Designing a nanobody against an RNase H domain

The target is an RNase H type-1 domain-containing protein from unclassified Elusimicrobiota, and the sequence here may be just one domain of it. The site lies along its C-terminal helix, together with neighbouring strands and a loop.

Target sequence: MKELVLYADGASRGNPGNAGIGVIVYDKTGKVVKTVSKYIGKTTNNVAEYNAFLTAFEEAEKLGAEKIKIFIDSELVFKQYLGEYKINNEALKVLLKKIRERVKVFSNVEVQHILRENNKEADKLANIALNIFEMGGG

Starting nanobody: QLQLVESGGGLVQAGGSLRLSCTASGSMDDAGWFRQGPGKEREFVAVIDKDGGYAYYVDSVKGRFTISRDNAKNTLYLQMNSLKSEDTAVYYCAAMDDGKERKVYWGKGTRVTVSS

This is the structural model for those sequences.
Amino acid sequence: MKELVLYADGASRGNPGNAGIGVIVYDKTGKVVKTVSKYIGKTTNNVAEYNAFLTAFEEAEKLGAEKIKIFIDSELVFKQYLGEYKINNEALKVLLKKIRERVKVFSNVEVQHILRENNKEADKLANIALNIFEMGGG
Amino acid sequence: QLQLVESGGGLVQAGGSLRLSCTASGSMDDAGWFRQGPGKEREFVAVIDKDGGYAYYVDSVKGRFTISRDNAKNTLYLQMNSLKSEDTAVYYCAAMDDGKERKVYWGKGTRVTVSS
């Protein structure tokens, strides 16, 4: 899978609160080749968004992608990634550093900011993870 | 109040197949299956979103179990293939209601026994 398109979203129920991430991966023909739905513990919404973004890079690397396009709906994460917003939060700095190291493994990385209504699939995956946790098996 | 009734459990030989059903008294949001084996805690098996577009499974059942739903019948399914003795458990249907409270409801369970 030389070229992949990924959508990522983080969700939390409270800020901080129980948090989940969703990632959906498409090949260049638009076929879904991977989904991730994962509970990540209690954290802030921004940490969840960054974790989803990092996970998209990690999944693309596992799939052997050389060129990737990642869509996110968090303006803060997008602008901090571009270097247009300052980062004062140490946890977010750590996550961005990890992301920048992952960027180096690809021949081409494109990141785009999209509207929330255009990220519904990744949002559903993040909420599935939270619903699994809340159903809990107890 | 959402009521959930499981069916389809039974005795099956290892390597065999079984299909569980869960009929709800009304619309379900996200819904899933959990199981409790002898002497074990209840564990997550599978979940499917409201529209049926996404399913997620515990690793031990990936490739063998398939969750699905028929929203016209308010029914959730679990197709279980290539059954193993460790799949022996009471299987519970769980669903969130279709309201703002996100309350979780449970069925009473259906027993699956996998013989060697």
């Amino acid at each position: 899978m030389k070229e992949l398109v990924l959508y990522a979203d983080g969700a939390s129920r409270g800020n901080p609160g129980n948090a989940g991430i969703g990632v959906i991966v498409y090949d260049k023909t638009g076929k879904v080749v991977k989904t991730v739905s994962k509970y990540i513990g209690k954290t802030t919404n921004n940490v969840a968004e960054y974790n989803a973004f990092l996970t998209a890079f990690e999944e693309a690397e596992k799939l052997g992608a050389e060129k990737i396009k990642i869509f996110i709906d968090s303006e803060l994460v997008f602008k901090q990634y571009l270097g247009e917003y300052k980062i004062n939060n140490e946890a977010l700095k750590v996550l961005l550093k990890k992301i920048r190291e992952r960027v180096k493994v690809f021949s081409n990385v494109e990141v785009q900011h999209i509207l929330r209504e255009n990220n519904k699939e990744a949002d559903k995956l993040a909420n599935i993870a939270l619903n699994i946790f809340e159903m809990g098996g107890g | 109040q959402l009521q959930l009734v499981e069916s389809g459990g039974g005795l099956v030989q290892a390597g065999g197949s079984l299909r569980l059903s869960c009929t709800a008294s009304g619309s379900m949001d996200d819904a899933g299956w959990f199981r409790q084996g002898p002497g074990k805690e209840r564990e997550f098996v599978a979940v499917i979103d409201k529209d049926g577009g996404y399913a997620y499974y515990v690793d031990s059942v990936k490739g063998r179990f398939t969750i699905s739903r028929d929203n016209a019948k308010n029914t959730l399914y679990l197709q279980m293939n290539s059954l193993k003795s460790e799949d022996t458990a009471v299987y519970y249907c769980a669903a969130m209601d279709d309201g703002k409270e996100r309350k979780v409801y449970w069925g009473k369970g259906t027993r699956v026994t996998v013989s060697s």

Every structure and every verdict on binding here comes from computation, with nothing measured. Numbering runs sequentially along each chain and follows no antibody scheme. Each trial mutates the baseline, the best design so far. The starting nanobody cannot be placed reliably on the target.

Trial 1. What does G52A do in CDR2, the nanobody's second binding loop?

Result: Predicted binding is far stronger, and this becomes the baseline. A52 makes no consistent contact with the target, so contacts do not explain the gain. Alanine allows fewer backbone shapes than glycine and may steady the loop.

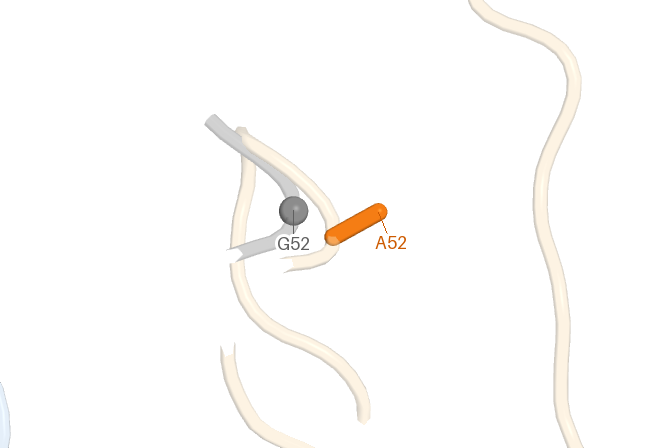
G52A, with no target residue near enough to draw; close-ups show old side chains in gray, new ones in orange and target residues in blue. The close-ups each come from a single predicted structure, whose polar contacts are dashed; the text follows the consensus of the predictions, so the two can differ.

Trial 2. What happens with V104I, at the end of CDR3?

Result: The mutation is predicted to be tolerated, and the baseline stays. Valine rests against target M135, while the larger isoleucine also reaches E134. Binder M96 loses its contact with M135, which may offset the addition.

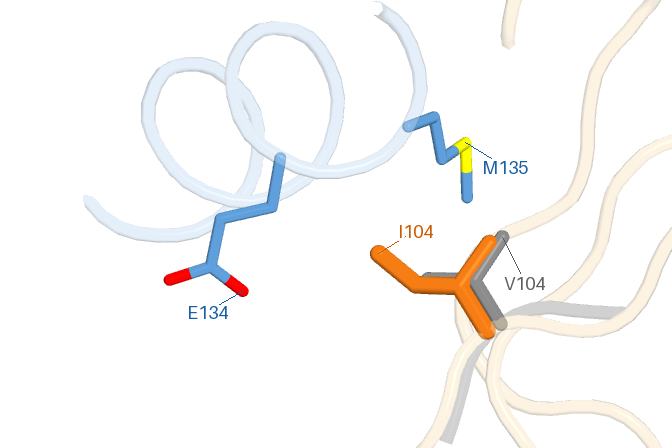
V104I beside target E134 and M135.

Trial 3. How do D29N in CDR1 and G53T in CDR2 fare together?

Result: The pair is expected to enhance affinity, and both mutations are kept. Position 29 has no lasting target contact before or after. T53 just grazes target K124, where glycine made no steady contact, and binder R102 loses a hydrogen bond to target N131. These changes do not explain the gain, and neither mutation can be credited alone.

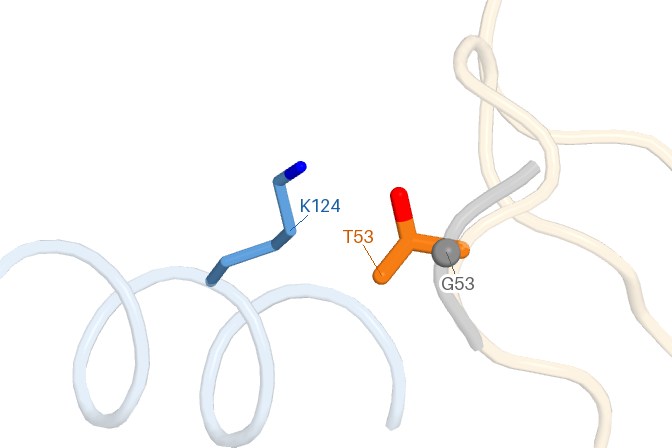
G53T beside target K124.

Trial 4. What if Y54L and Y56T replace two tyrosines in the CDR2 region?

Result: This is a poorer predicted binder, and it is set aside. Y54 lies against target T35, E121, K124, L125 and I128, and hydrogen bonds to E121. Leucine loses that bond and the contacts with T35 and I128. Y56 hydrogen bonds to target T35 and covers S37, L125 and I128, whereas threonine only skims the surface. Both tyrosines seem suited to spanning strand and helix.

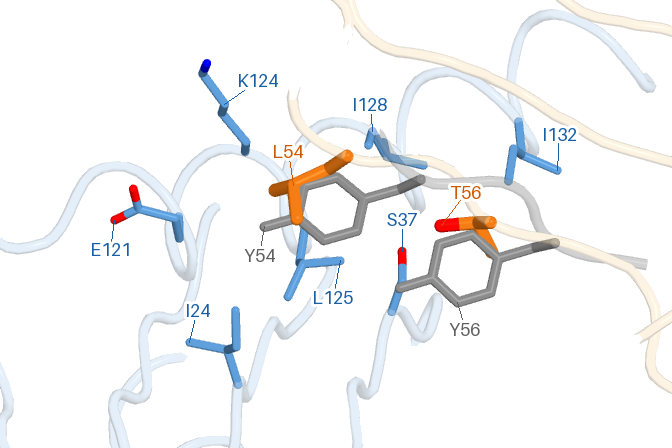
Y54L and Y56T with target I24, S37, E121, K124, L125, I128 and I132.

Trial 5. What about D30F in CDR1, paired with Y56S?

Result: The predicted loss is large, so neither is kept. F30 gives up aspartate's hydrogen bond to target N131 and lies against I128, N131 and M135. S56 loses the tyrosine's contacts and merely brushes target I132. The added hydrophobic contact apparently cannot make up for what the pair removes.

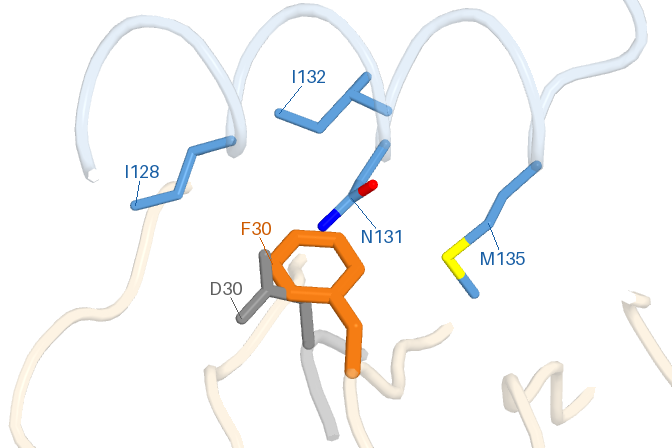
D30F with target I128, N131, I132 and M135.

Trial 6. How does a different aromatic, Y54W, compare?

Result: Predicted binding is far weaker, and tyrosine stays. Tryptophan still meets target K124 and I128, but loses T35, L125 and the hydrogen bond to E121. Binder D49 also loses its salt bridge to K124. An aromatic ring alone seems insufficient here.

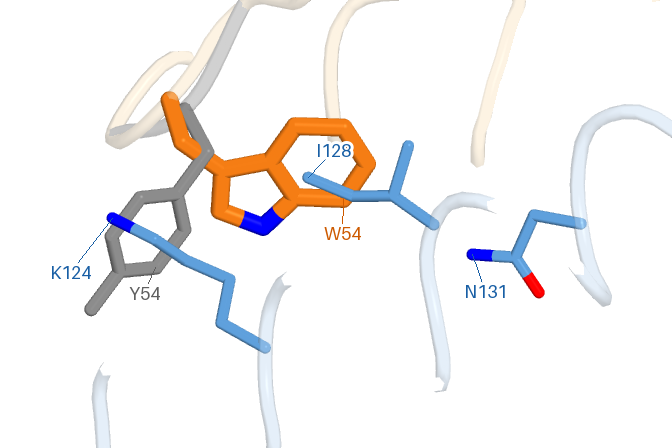
Y54W with target K124, I128 and N131, the old binder overlaid on the new pose.

Trial 7. And a branched hydrophobic residue, Y54I?

Result: It is predicted to be severely damaging and is dropped. Isoleucine retains the helix packing but loses target T35 and the E121 hydrogen bond. Binder Y56 loses its own bond to T35, although T53 gains one to target K124. Together with the tryptophan result, this suggests that tyrosine's shape and hydroxyl suit this spot.

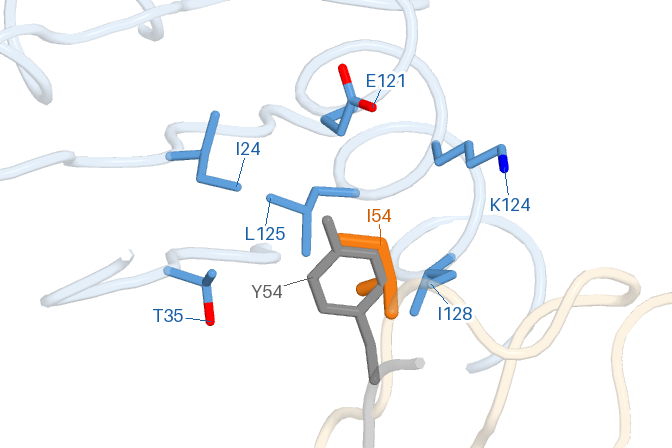
Y54I with target I24, T35, E121, K124, L125 and I128.

Trial 8. What comes of adding aromatics through T53W and, in CDR3, R102Y?

Result: The pair is expected to reduce affinity sharply, and the baseline stands. Where threonine only grazed target K124, W53 presses against I24, E121, K124 and L125. Its neighbour Y54 loses target T35 and the E121 hydrogen bond, perhaps because the rings compete for space. Y102 keeps contact with target R13 and removes a like-charge pairing, but forfeits arginine's salt bridge to E134.

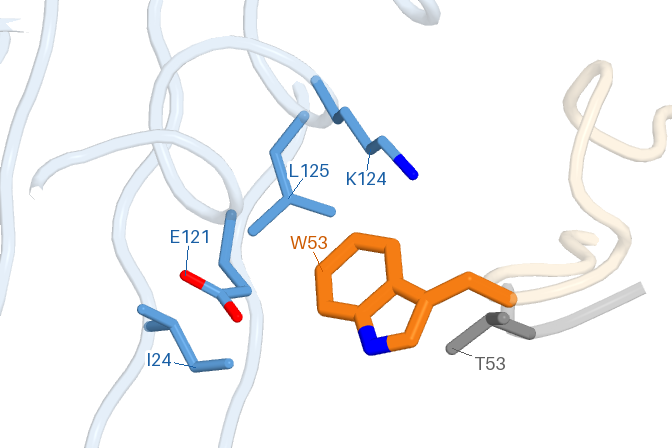
T53W with target I24, E121, K124 and L125.

Trial 9. What does G99V do in the middle of CDR3?

Result: Predicted binding is about the same, so glycine stays. Neither residue consistently touches the target, which may explain the indifference.

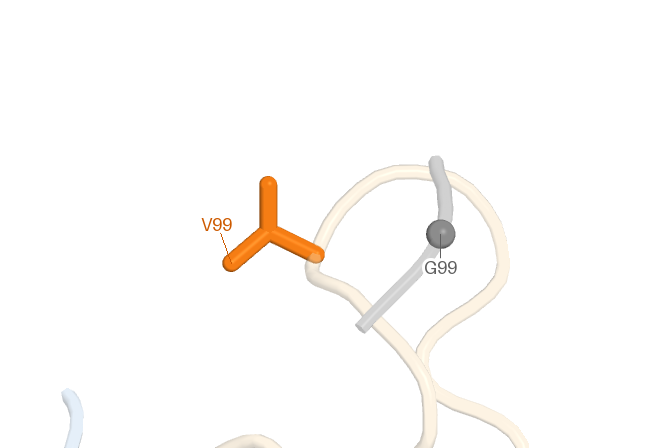
G99V, with the old binder overlaid on the new pose and no target residue near enough to draw.

Trial 10. How does R102P fare in the same loop?

Result: It is predicted to be tolerated, but is not adopted. Arginine forms a salt bridge with target E134 while lying against the similarly charged R13. Proline does neither, so the lost attraction and relieved repulsion may roughly cancel.

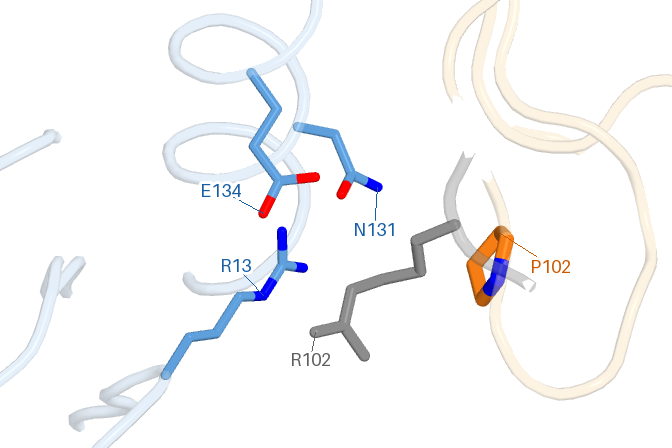
R102P with target R13, N131 and E134.

Trial 11. What if Y54I comes with G32S, just after CDR1?

Result: The design is a much poorer predicted binder and is discarded. Serine, like glycine, only brushes target M135. I54 again lacks the bond to target E121, and binder Y56 loses its T35 bond and L125 contact. Y54I alone gives a large predicted loss, so it could account for this one.

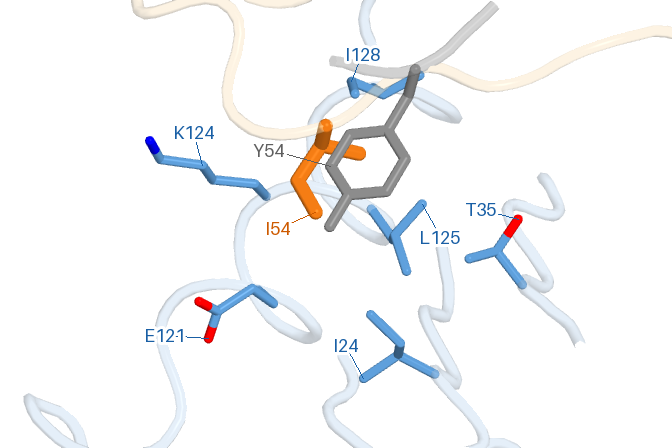
Y54I among target I24, T35, E121, K124, L125 and I128.

Trial 12. What about D30G with A94V, at the base of CDR3?

Result: Predicted binding is much weaker, and both are dropped. G30 loses the hydrogen bond to target N131, while V94 leans on M135, which alanine hardly reached. The salt bridge from binder D49 to target K124 also disappears. Either mutation could be responsible.

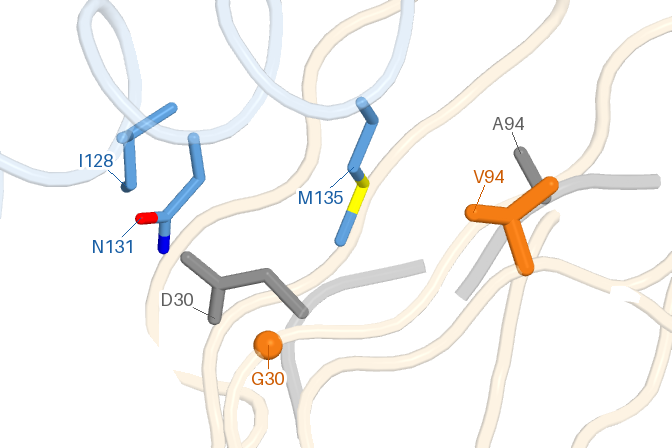
D30G and A94V with target I128, N131 and M135.

Trial 13. What happens when T53V swaps a hydroxyl for a methyl group?

Result: The mutation is predicted to be neutral, and threonine stays. The faint contact with target K124 vanishes, suggesting that neither it nor the hydroxyl matters much.

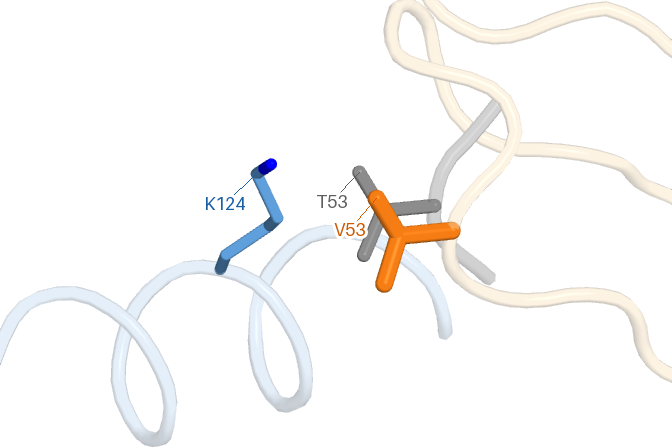
T53V beside target K124.

Trial 14. How do A94W and A95F fare at the start of CDR3?

Result: They bring a large predicted loss and are not kept. W94 engages target M135 more fully than alanine, while position 95 still makes no steady contact. Binder D30 and D49 lose their packing against target N131 and I128, respectively. The added bulk may distort the loop base or shift the nanobody.

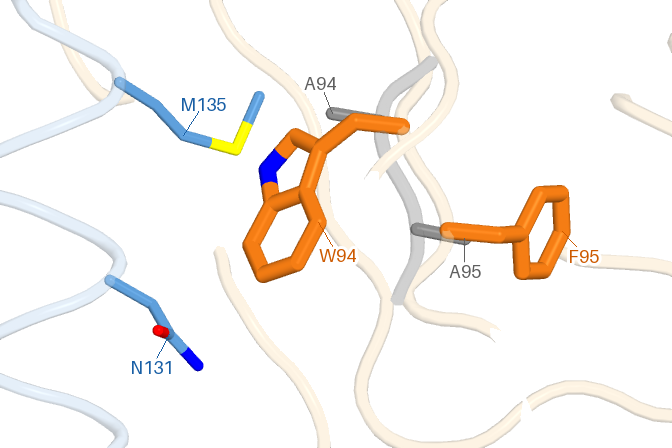
A94W and A95F with target N131 and M135, the old binder overlaid on the new pose.

Trial 15. What do V47S and Y56A do on either side of CDR2?

Result: They are predicted to be damaging, and the baseline holds. Serine keeps valine's contact with target I132, but A56 loses the T35 hydrogen bond and all of tyrosine's packing. Every design replacing Y56 fares worse, which points to that tyrosine, although it is never mutated alone.

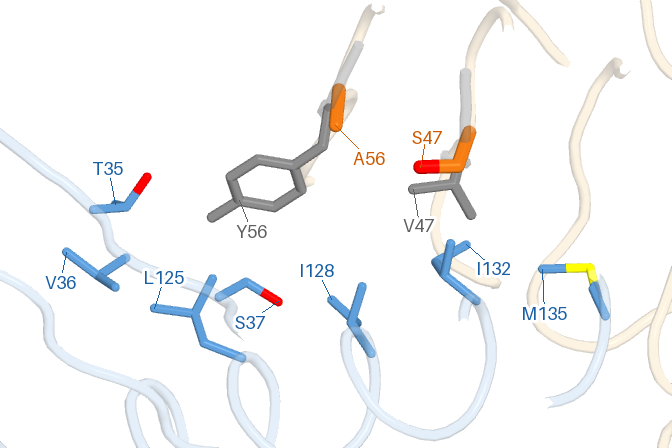
V47S and Y56A with target T35, V36, S37, L125, I128, I132 and M135.

Trial 16. What does M96V do alongside V104I in CDR3?

Result: The pair is predicted to be advantageous and becomes the baseline. Methionine touches target N131, E134 and M135, whereas V96 touches only N131. I104 meets E134 and M135, as valine already does by this stage. V104I alone was neutral on an earlier baseline, so the gain may come from M96V or from the two fitting together. The contacts do not settle it.

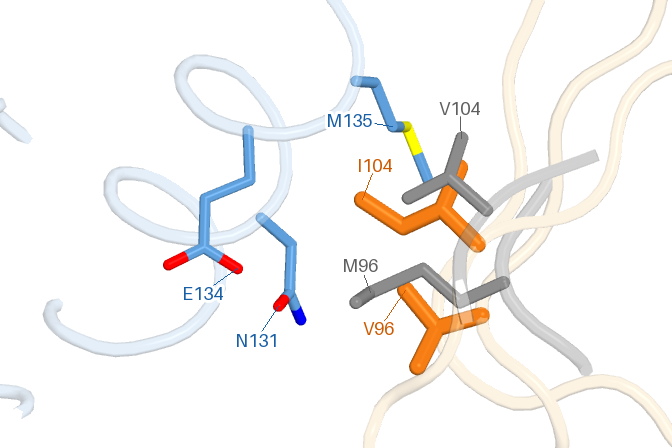
M96V and V104I with target N131, E134 and M135.

The best design carries D29N, G52A, G53T, M96V and V104I. It is a far better predicted binder than the start, with a confidently modelled interface.

Final nanobody: QLQLVESGGGLVQAGGSLRLSCTASGSMNDAGWFRQGPGKEREFVAVIDKDATYAYYVDSVKGRFTISRDNAKNTLYLQMNSLKSEDTAVYYCAAVDDGKERKIYWGKGTRVTVSS

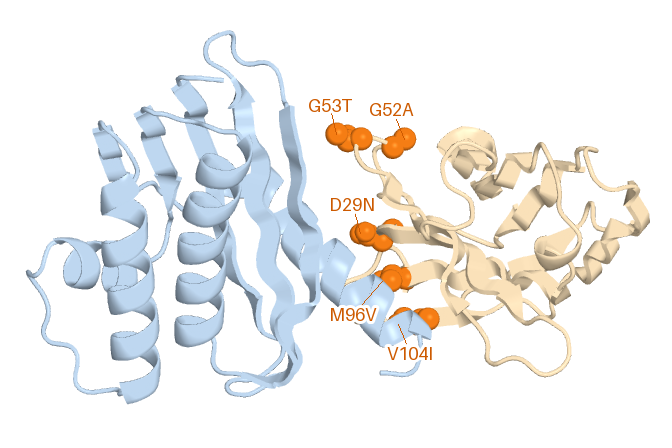
The final complex, with the target in pale blue, the binder in pale orange and side chains that differ from the start as orange spheres.

Against this target, the predictions favor tyrosines at binder positions 54 and 56. They cover target L125 and I128 and hydrogen bond to E121 and T35, respectively, with the firmest evidence for Y54. Aspartates supply further polar contacts: binder D30 hydrogen bonds to target N131, and D49 and D51 form salt bridges with target K124.

Farther along the helix, the modelled interface is mostly hydrophobic. Binder F44 and V47 meet target I132, while binder F34, A94, I104 and W106 surround target M135. The predictions also favor alanine over glycine at binder position 52, and valine at 96 paired with isoleucine at 104, while leaving some freedom at 99 and 102. They argue against replacing either tyrosine and, on the evidence of paired mutations only, against removing D30, enlarging 94 and 95, or placing a bulky ring at 53.